Student: The target is the mutator protein MutT4 from Atribacterota, possibly just one domain of it. The binder is a nanobody, numbered sequentially rather than by an antibody scheme.

Target: MNITNVQACGGIVRKFEGQNQYILLIRKKNSPLWTLPKGHQENHESDQETAIREVQEETGYQCNIEKTAGEIKFQYQKNGQSFFERVKYFVMIPENNINAFDTEEIEEVRWVEIKEAKNFLFYQNEKDLIQIIIEKKF

Starting nanobody: EVQLVESGGGLVQTGDSLRLSCAASGSSIRFSTMAWFRQAPGKQRELVARVDSDGIIIYADFAKVRFTISRDTAKQTVYLQMSSLRPEDTAVYYCAVGYGSSAYWGQGTQVTVSS

Backbone model:
């Protein structure tokens, strides 16, 4: 049995309005599911470069990395092939919304108050990651 | 590694009730989000209800009063009790589970509500 390793990076893009903290979620075209922005690492990229590029592509925001948020690991199968994926997440601060997001892949991008994000996020491991940020007041 | 089989759909009359079941096999779903989605002809698949591993439940606005989601962890099964069915509830209903960053879907069960 062959297991293909996959490295991806993503971002928890946040802003504050007073004491309220908001994060950026995406929903891909033809999908009802809300997720954090992420994507696969390309050749010669650092993890940080991957996260910045994928966040810009999927959300339209150019961001600076504030700190490492955590890593999610999981296995899945696709077309009979097994994969092991690692997704490293960074807490990020948007500088400006420079471009529209990739409308071929992304249907909607939304700012959501962080305490409400778990009502949008479908995947338990992403909800768990966000809960850690809430509890430790990153 | 997770397989989902929906059952309980069918043809019913306006005002009827129907209980959908989704049985999961393979890996345990105990710590996963489980959800029901539906897709009417020509429309995008939309959330009906979901329950996370902590027991937090979210309903779509149209479902809040008329539908109840529940799960039986011992049977690895999630249910959708639908009451006061209307013609606009006609759709294929899909069970979904989130495992890692992957979603697994059943084949769907047709619900048709005639006037």

Where is the site?

Tutor: It spans target residues Lys118 to Lys127, two helical stretches joined by a loop, plus strand residues such as Phe74 and the loop bearing Pro32 and Leu33. All structures and outcomes here are computed, not measured. Each design is compared with the template, the best one so far.

Student: In the binder's CDR3, Ala103 grazes target Leu33, Phe122 and Tyr123. Is Ala103Tyr predicted to bind worse?

Tutor: Yes, far worse. No reliable binding arrangement emerges, perhaps because the ring cannot fit where a methyl group sits.

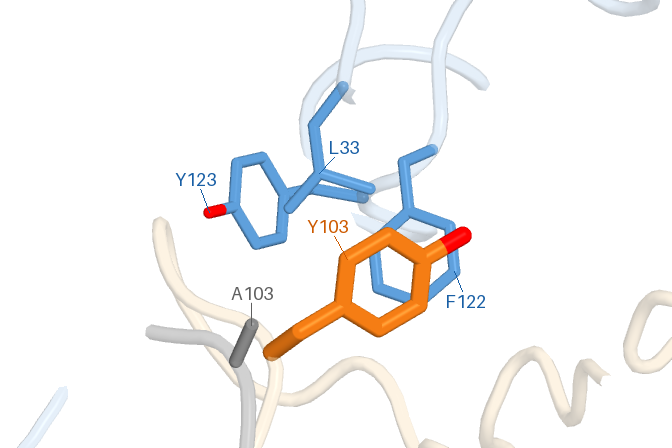
Ala103Tyr laid onto the earlier pose, with the old side chain gray, the new one orange, and target Leu33, Phe122 and Tyr123 blue. Only one of the repeated predictions is pictured each time, with dashes for its possible hydrogen bonds; a bond that most other predictions lack is treated as absent in the text.

Student: Binder Gly98, also in CDR3, brushes target Phe122 and Tyr123. After Gly98Ile, is predicted binding up, down or flat?

Tutor: Sharply down. The binder's placement becomes uncertain. A branched side chain may crowd those rings or distort the loop.

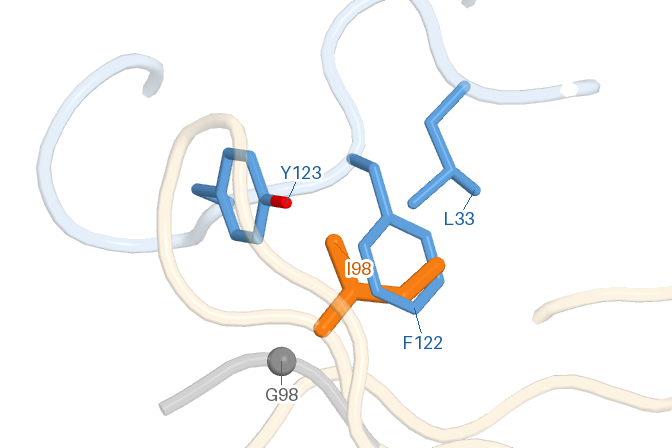
Gly98Ile laid onto the earlier pose, with target Leu33, Phe122 and Tyr123.

Student: The binder's CDR1 residue Thr33 rests against target Phe122 and hydrogen-bonds to its backbone and to Lys127. Is Thr33Pro good or bad for predicted binding?

Tutor: Bad, and no dependable pose is found. Proline cannot donate hydrogen bonds and constrains the backbone, either of which could be responsible.

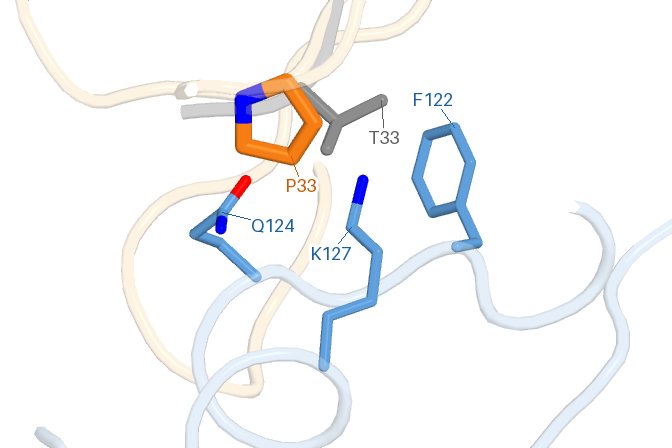
Thr33Pro laid onto the earlier pose, with target Phe122, Gln124 and Lys127.

Student: Binder Ile29 in CDR1 has no consistent target contact. How does Ile29Phe alter the modelled interaction?

Tutor: It enhances it, so Phe29 enters the template. It makes no lasting contact either, leaving the gain unexplained.

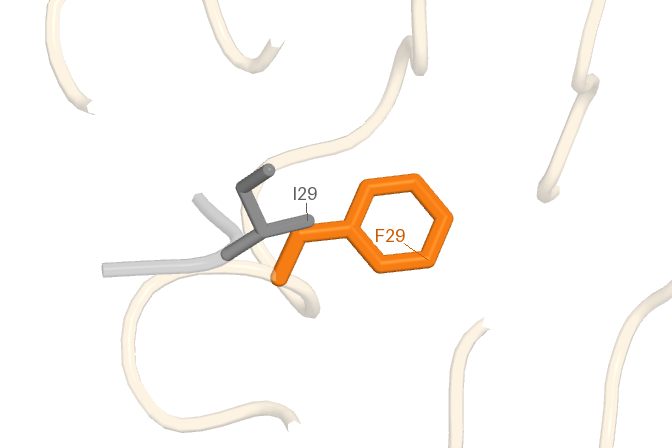
Ile29Phe, with no target residue close enough to draw.

Student: Binder Phe31 in CDR1 and Ser53 in CDR2 both skim target Gln124. Would Phe31Tyr with Ser53Tyr give a firmer predicted hold?

Tutor: No, a weaker one. Tyr53 lies against Gln124, while Tyr31 has no regular contact. The two mutations arrive together, so neither can be singled out.

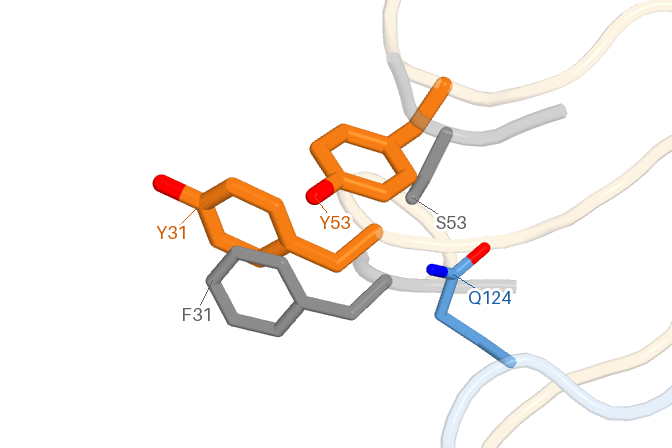
Ser53Tyr and Phe31Tyr, with target Gln124.

Student: In CDR3, binder Ser101 sits against target Phe74, and its backbone hydrogen-bonds to Tyr123. Is Ser101Ala a poorer binder in the prediction?

Tutor: Yes, poorer. Alanine keeps the Phe74 contact, but the backbone bond disappears. The hydroxyl may help position the loop.

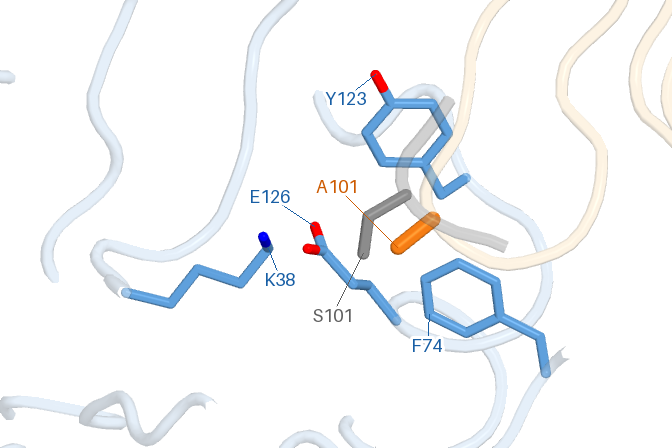
Ser101Ala, with target Lys38, Phe74, Tyr123 and Glu126.

Student: Binder Arg50 in CDR2 hydrogen-bonds to the backbone of target Lys118, Asn119 and Leu121, near the like-charged Lys127. Phe31 grazes Gln124. Is Phe31Asn with Arg50Phe expected to bind worse?

Tutor: No, about equally, and the template stays. The binder adopts another pose, with Phe50 against target Leu33 and Tyr123, and Asn31 just reaching target Asn30. That says little about either mutation in the original pose.

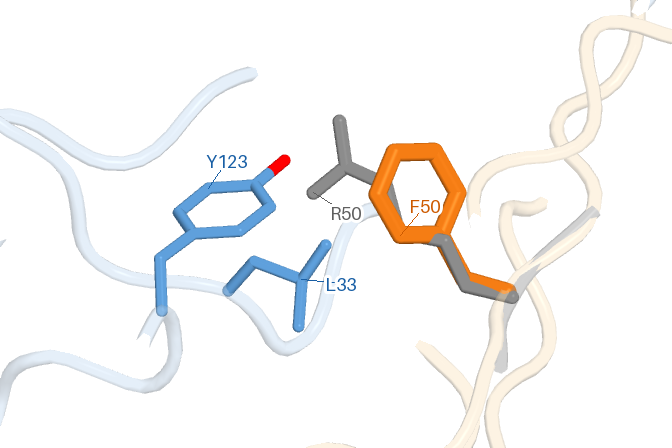
Arg50Phe, with the old binder laid onto the new pose, beside target Leu33 and Tyr123.

Student: Now take Phe31Val alone, at that light contact with target Gln124. Does predicted binding rise, fall or stay flat?

Tutor: It falls. Valine has no stable target contact. The ring may support CDR1 in this pose, though so faint a contact explains little.

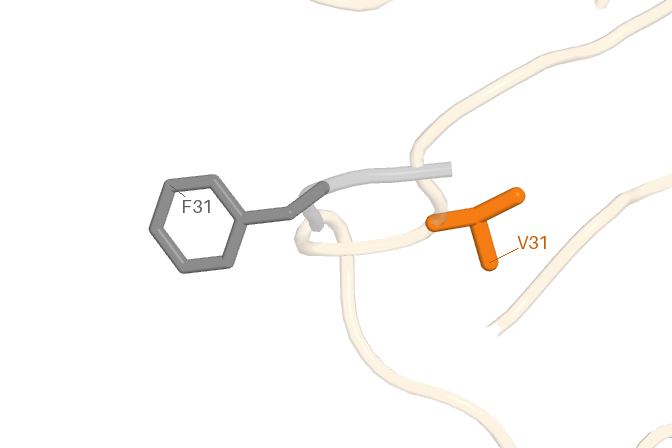
Phe31Val, with the old binder laid onto the new pose and no target residue close enough to draw.

Student: Binder Ser101 still meets target Phe74 and Tyr123. Is Ser101Glu good or bad for modelled binding?

Tutor: Good, and it joins the template. Glu101 keeps the backbone bond to Tyr123, forms a salt bridge with target Lys38 and hydrogen-bonds to Tyr89. It also nestles against Ile72, Phe74, Tyr123 and Glu126. Its reach and its pairing with lysine apparently outweigh repulsion from Glu126.

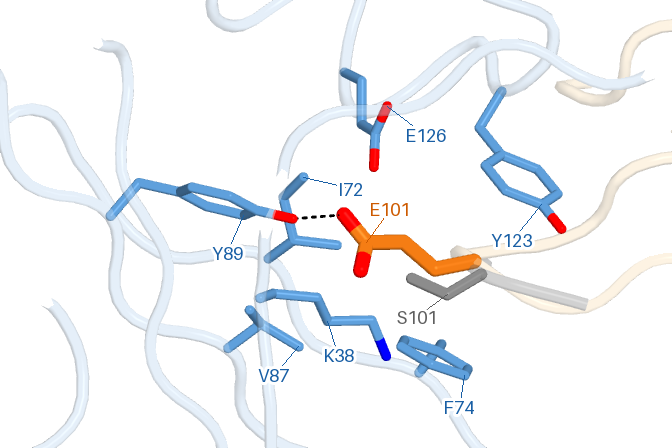
Ser101Glu, with target Lys38, Ile72, Phe74, Val87, Tyr89, Tyr123 and Glu126.

Student: Next door, binder Gly100 lightly contacts target Phe74, Tyr123 and Asn125. What does Gly100Leu do to the predicted interaction?

Tutor: It greatly diminishes it, leaving no trustworthy pose. There may be no room for a side chain, or the loop may need glycine's flexibility.

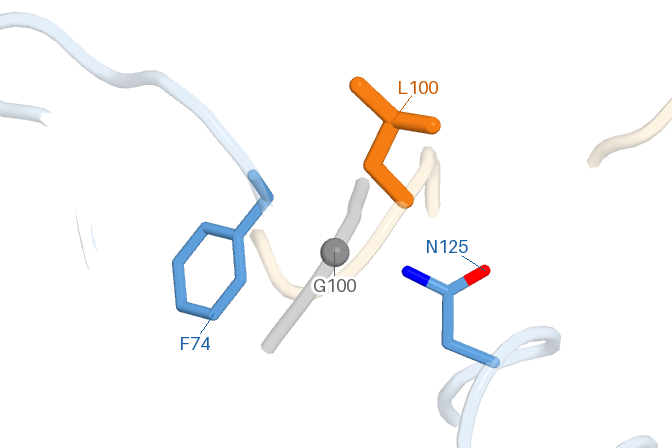
Gly100Leu, with target Phe74 and Asn125.

Student: With Gly100Ser at that same spot, would the binder be expected to hold more firmly?

Tutor: No, much less firmly. Ser100 hydrogen-bonds to target Asn125, but binder Glu101 loses its bonds to Lys38 and Tyr89, and binder Glu1 its backbone bond to Gln77. Even a small side chain seems to disturb the loop.

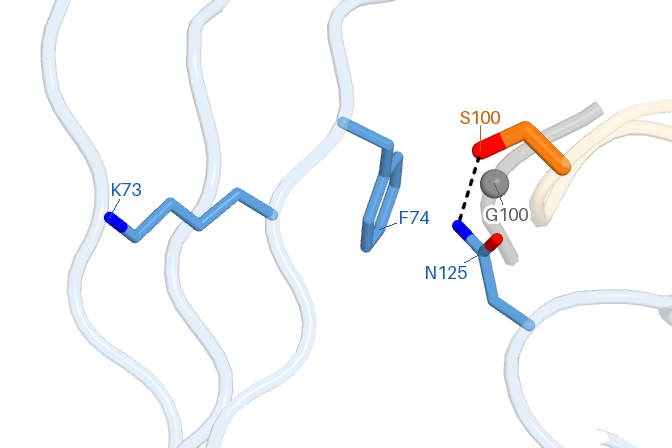
Gly100Ser, with target Lys73, Phe74 and Asn125.

Student: In this template, binder Ala103 rests on target Tyr123. Is Ala103Asn predicted to be a poorer binder?

Tutor: Yes, far poorer, with no convincing pose. Together with the tyrosine result, this suggests a tight, nonpolar space.

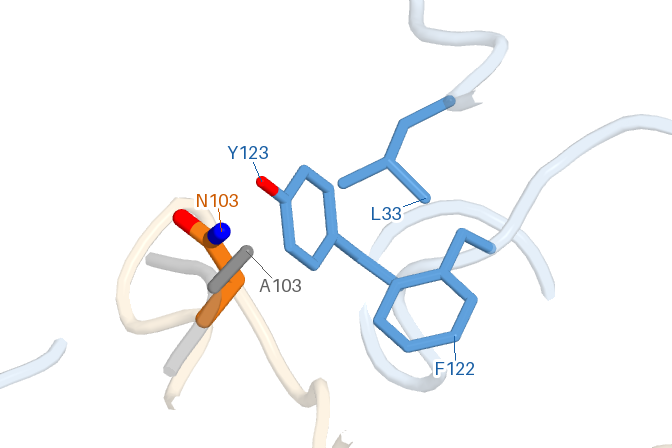
Ala103Asn laid onto the earlier pose, with target Leu33, Phe122 and Tyr123.

Student: Binder Tyr99 in CDR3 brushes target Phe74, Gln75 and Tyr123. Does Tyr99Asp bind worse in the prediction?

Tutor: Yes, worse. Aspartate still skims Phe74 and Gln75, but not Tyr123. Binder Glu101 loses its packing against Tyr89, and Glu1 its bond to Gln77, so the ring may help seat the loop.

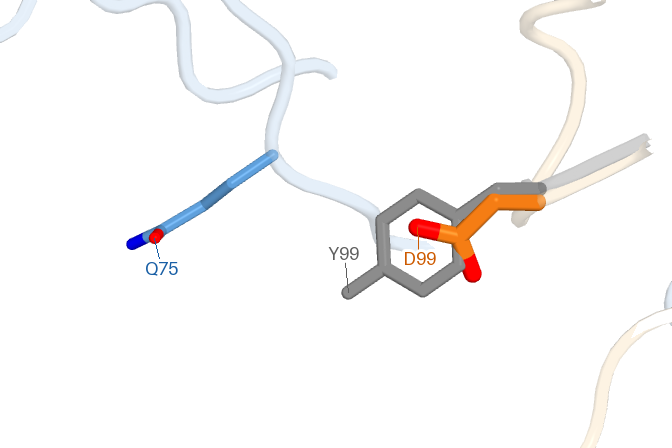
Tyr99Asp, with target Gln75.

Student: In CDR2, binder Ser53 now has a backbone hydrogen bond to target Gln124, and Ile58 grazes Asn119. Which way does computed binding go after Ser53Thr with Ile58Leu?

Tutor: Up, and both are carried forward. Thr53 trades that bond for packing against Gln124, and Leu58 sits more fully against Asn119. Closer fit may offset the loss of Glu1's bond to Gln77 and Glu101's packing against Lys38, but neither mutation can be credited alone.

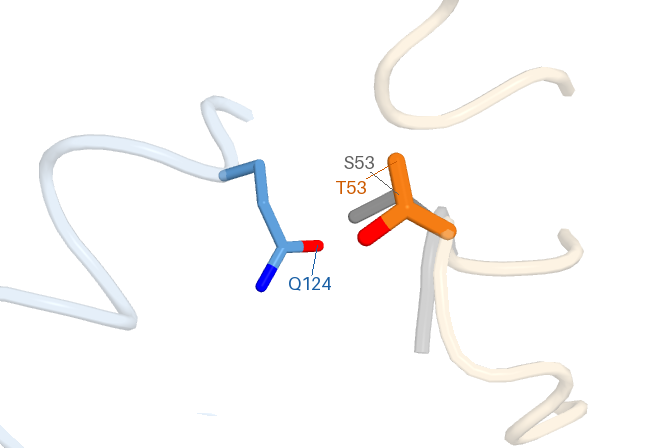
Ser53Thr, with target Gln124.

Student: Binder Gly100 still grazes target Phe74, Tyr123 and Asn125. On this template, is Gly100Ser good or bad for predicted binding?

Tutor: Very bad. Serine bonds to Asn125 and presses against Phe74, and binder Ala35 gains contact with Phe122. Yet Glu101 loses its packing against Tyr89 and Tyr123. Again, the added contacts seem to come at this neighbor's expense.

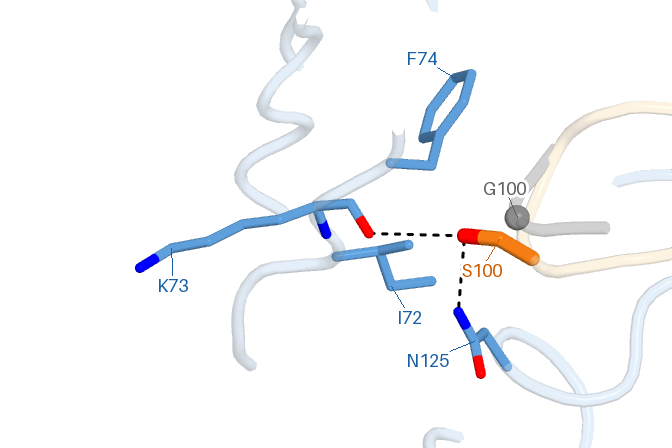
Gly100Ser, with target Ile72, Lys73, Phe74 and Asn125.

Student: Binder Arg30 in CDR1 has no persistent target contact. How does Arg30Thr change the modelled interaction?

Tutor: It strengthens it, and Thr30 is kept. Threonine makes no sustained contact either, though binder Glu1 regains its backbone bond to target Gln77. Any effect is presumably indirect.

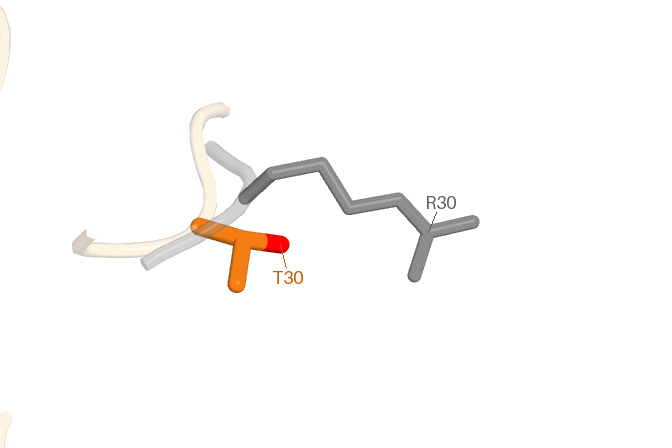
Arg30Thr, with no target residue close enough to draw.

Student: Which design is best overall?

Tutor: This last one, carrying Ile29Phe, Arg30Thr, Ser53Thr, Ile58Leu and Ser101Glu. It is predicted to bind far better than the starting nanobody, with a confidently modelled interface.

Final nanobody: EVQLVESGGGLVQTGDSLRLSCAASGSSFTFSTMAWFRQAPGKQRELVARVDTDGIILYADFAKVRFTISRDTAKQTVYLQMSSLRPEDTAVYYCAVGYGESAYWGQGTQVTVSS

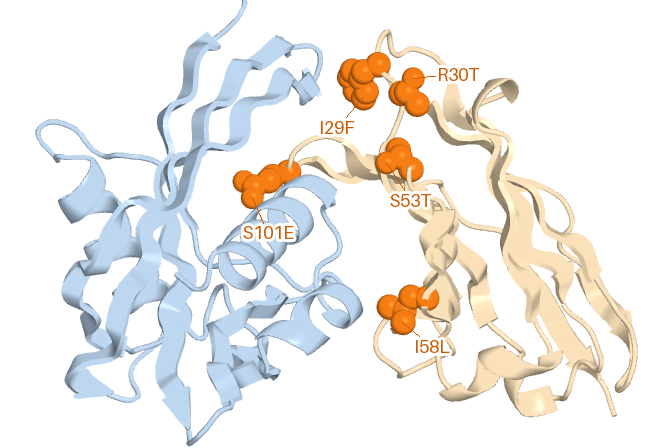
The final complex, with the target pale blue, the binder pale orange, and side chains that differ from the start as orange spheres.

Student: What does this target want from a binder?

Tutor: The predictions favor glutamate at binder position 101, reaching target Lys38 and Tyr89 amid the rings of Phe74 and Tyr123. Around it they favor glycine at 98 and 100, tyrosine at 99 and alanine at 103.

In the modelled pose, binder Thr33 and Arg50 donate hydrogen bonds to the target backbone, and Asp52 pairs with Lys127. Framework Phe37 and Trp105 cover target Pro32 and Leu33, though these two and Asp52 are never varied. Thr53 and Leu58 are favored as a pair, against Gln124 and Asn119. CDR1 does best with Phe29, Thr30 and Phe31, for reasons the contacts leave unclear.

The predictions disfavor proline at 33, valine at 31, aspartate at 99, alanine at 101 and, above all, added bulk at 98, 100 or 103, even when it brings a new hydrogen bond.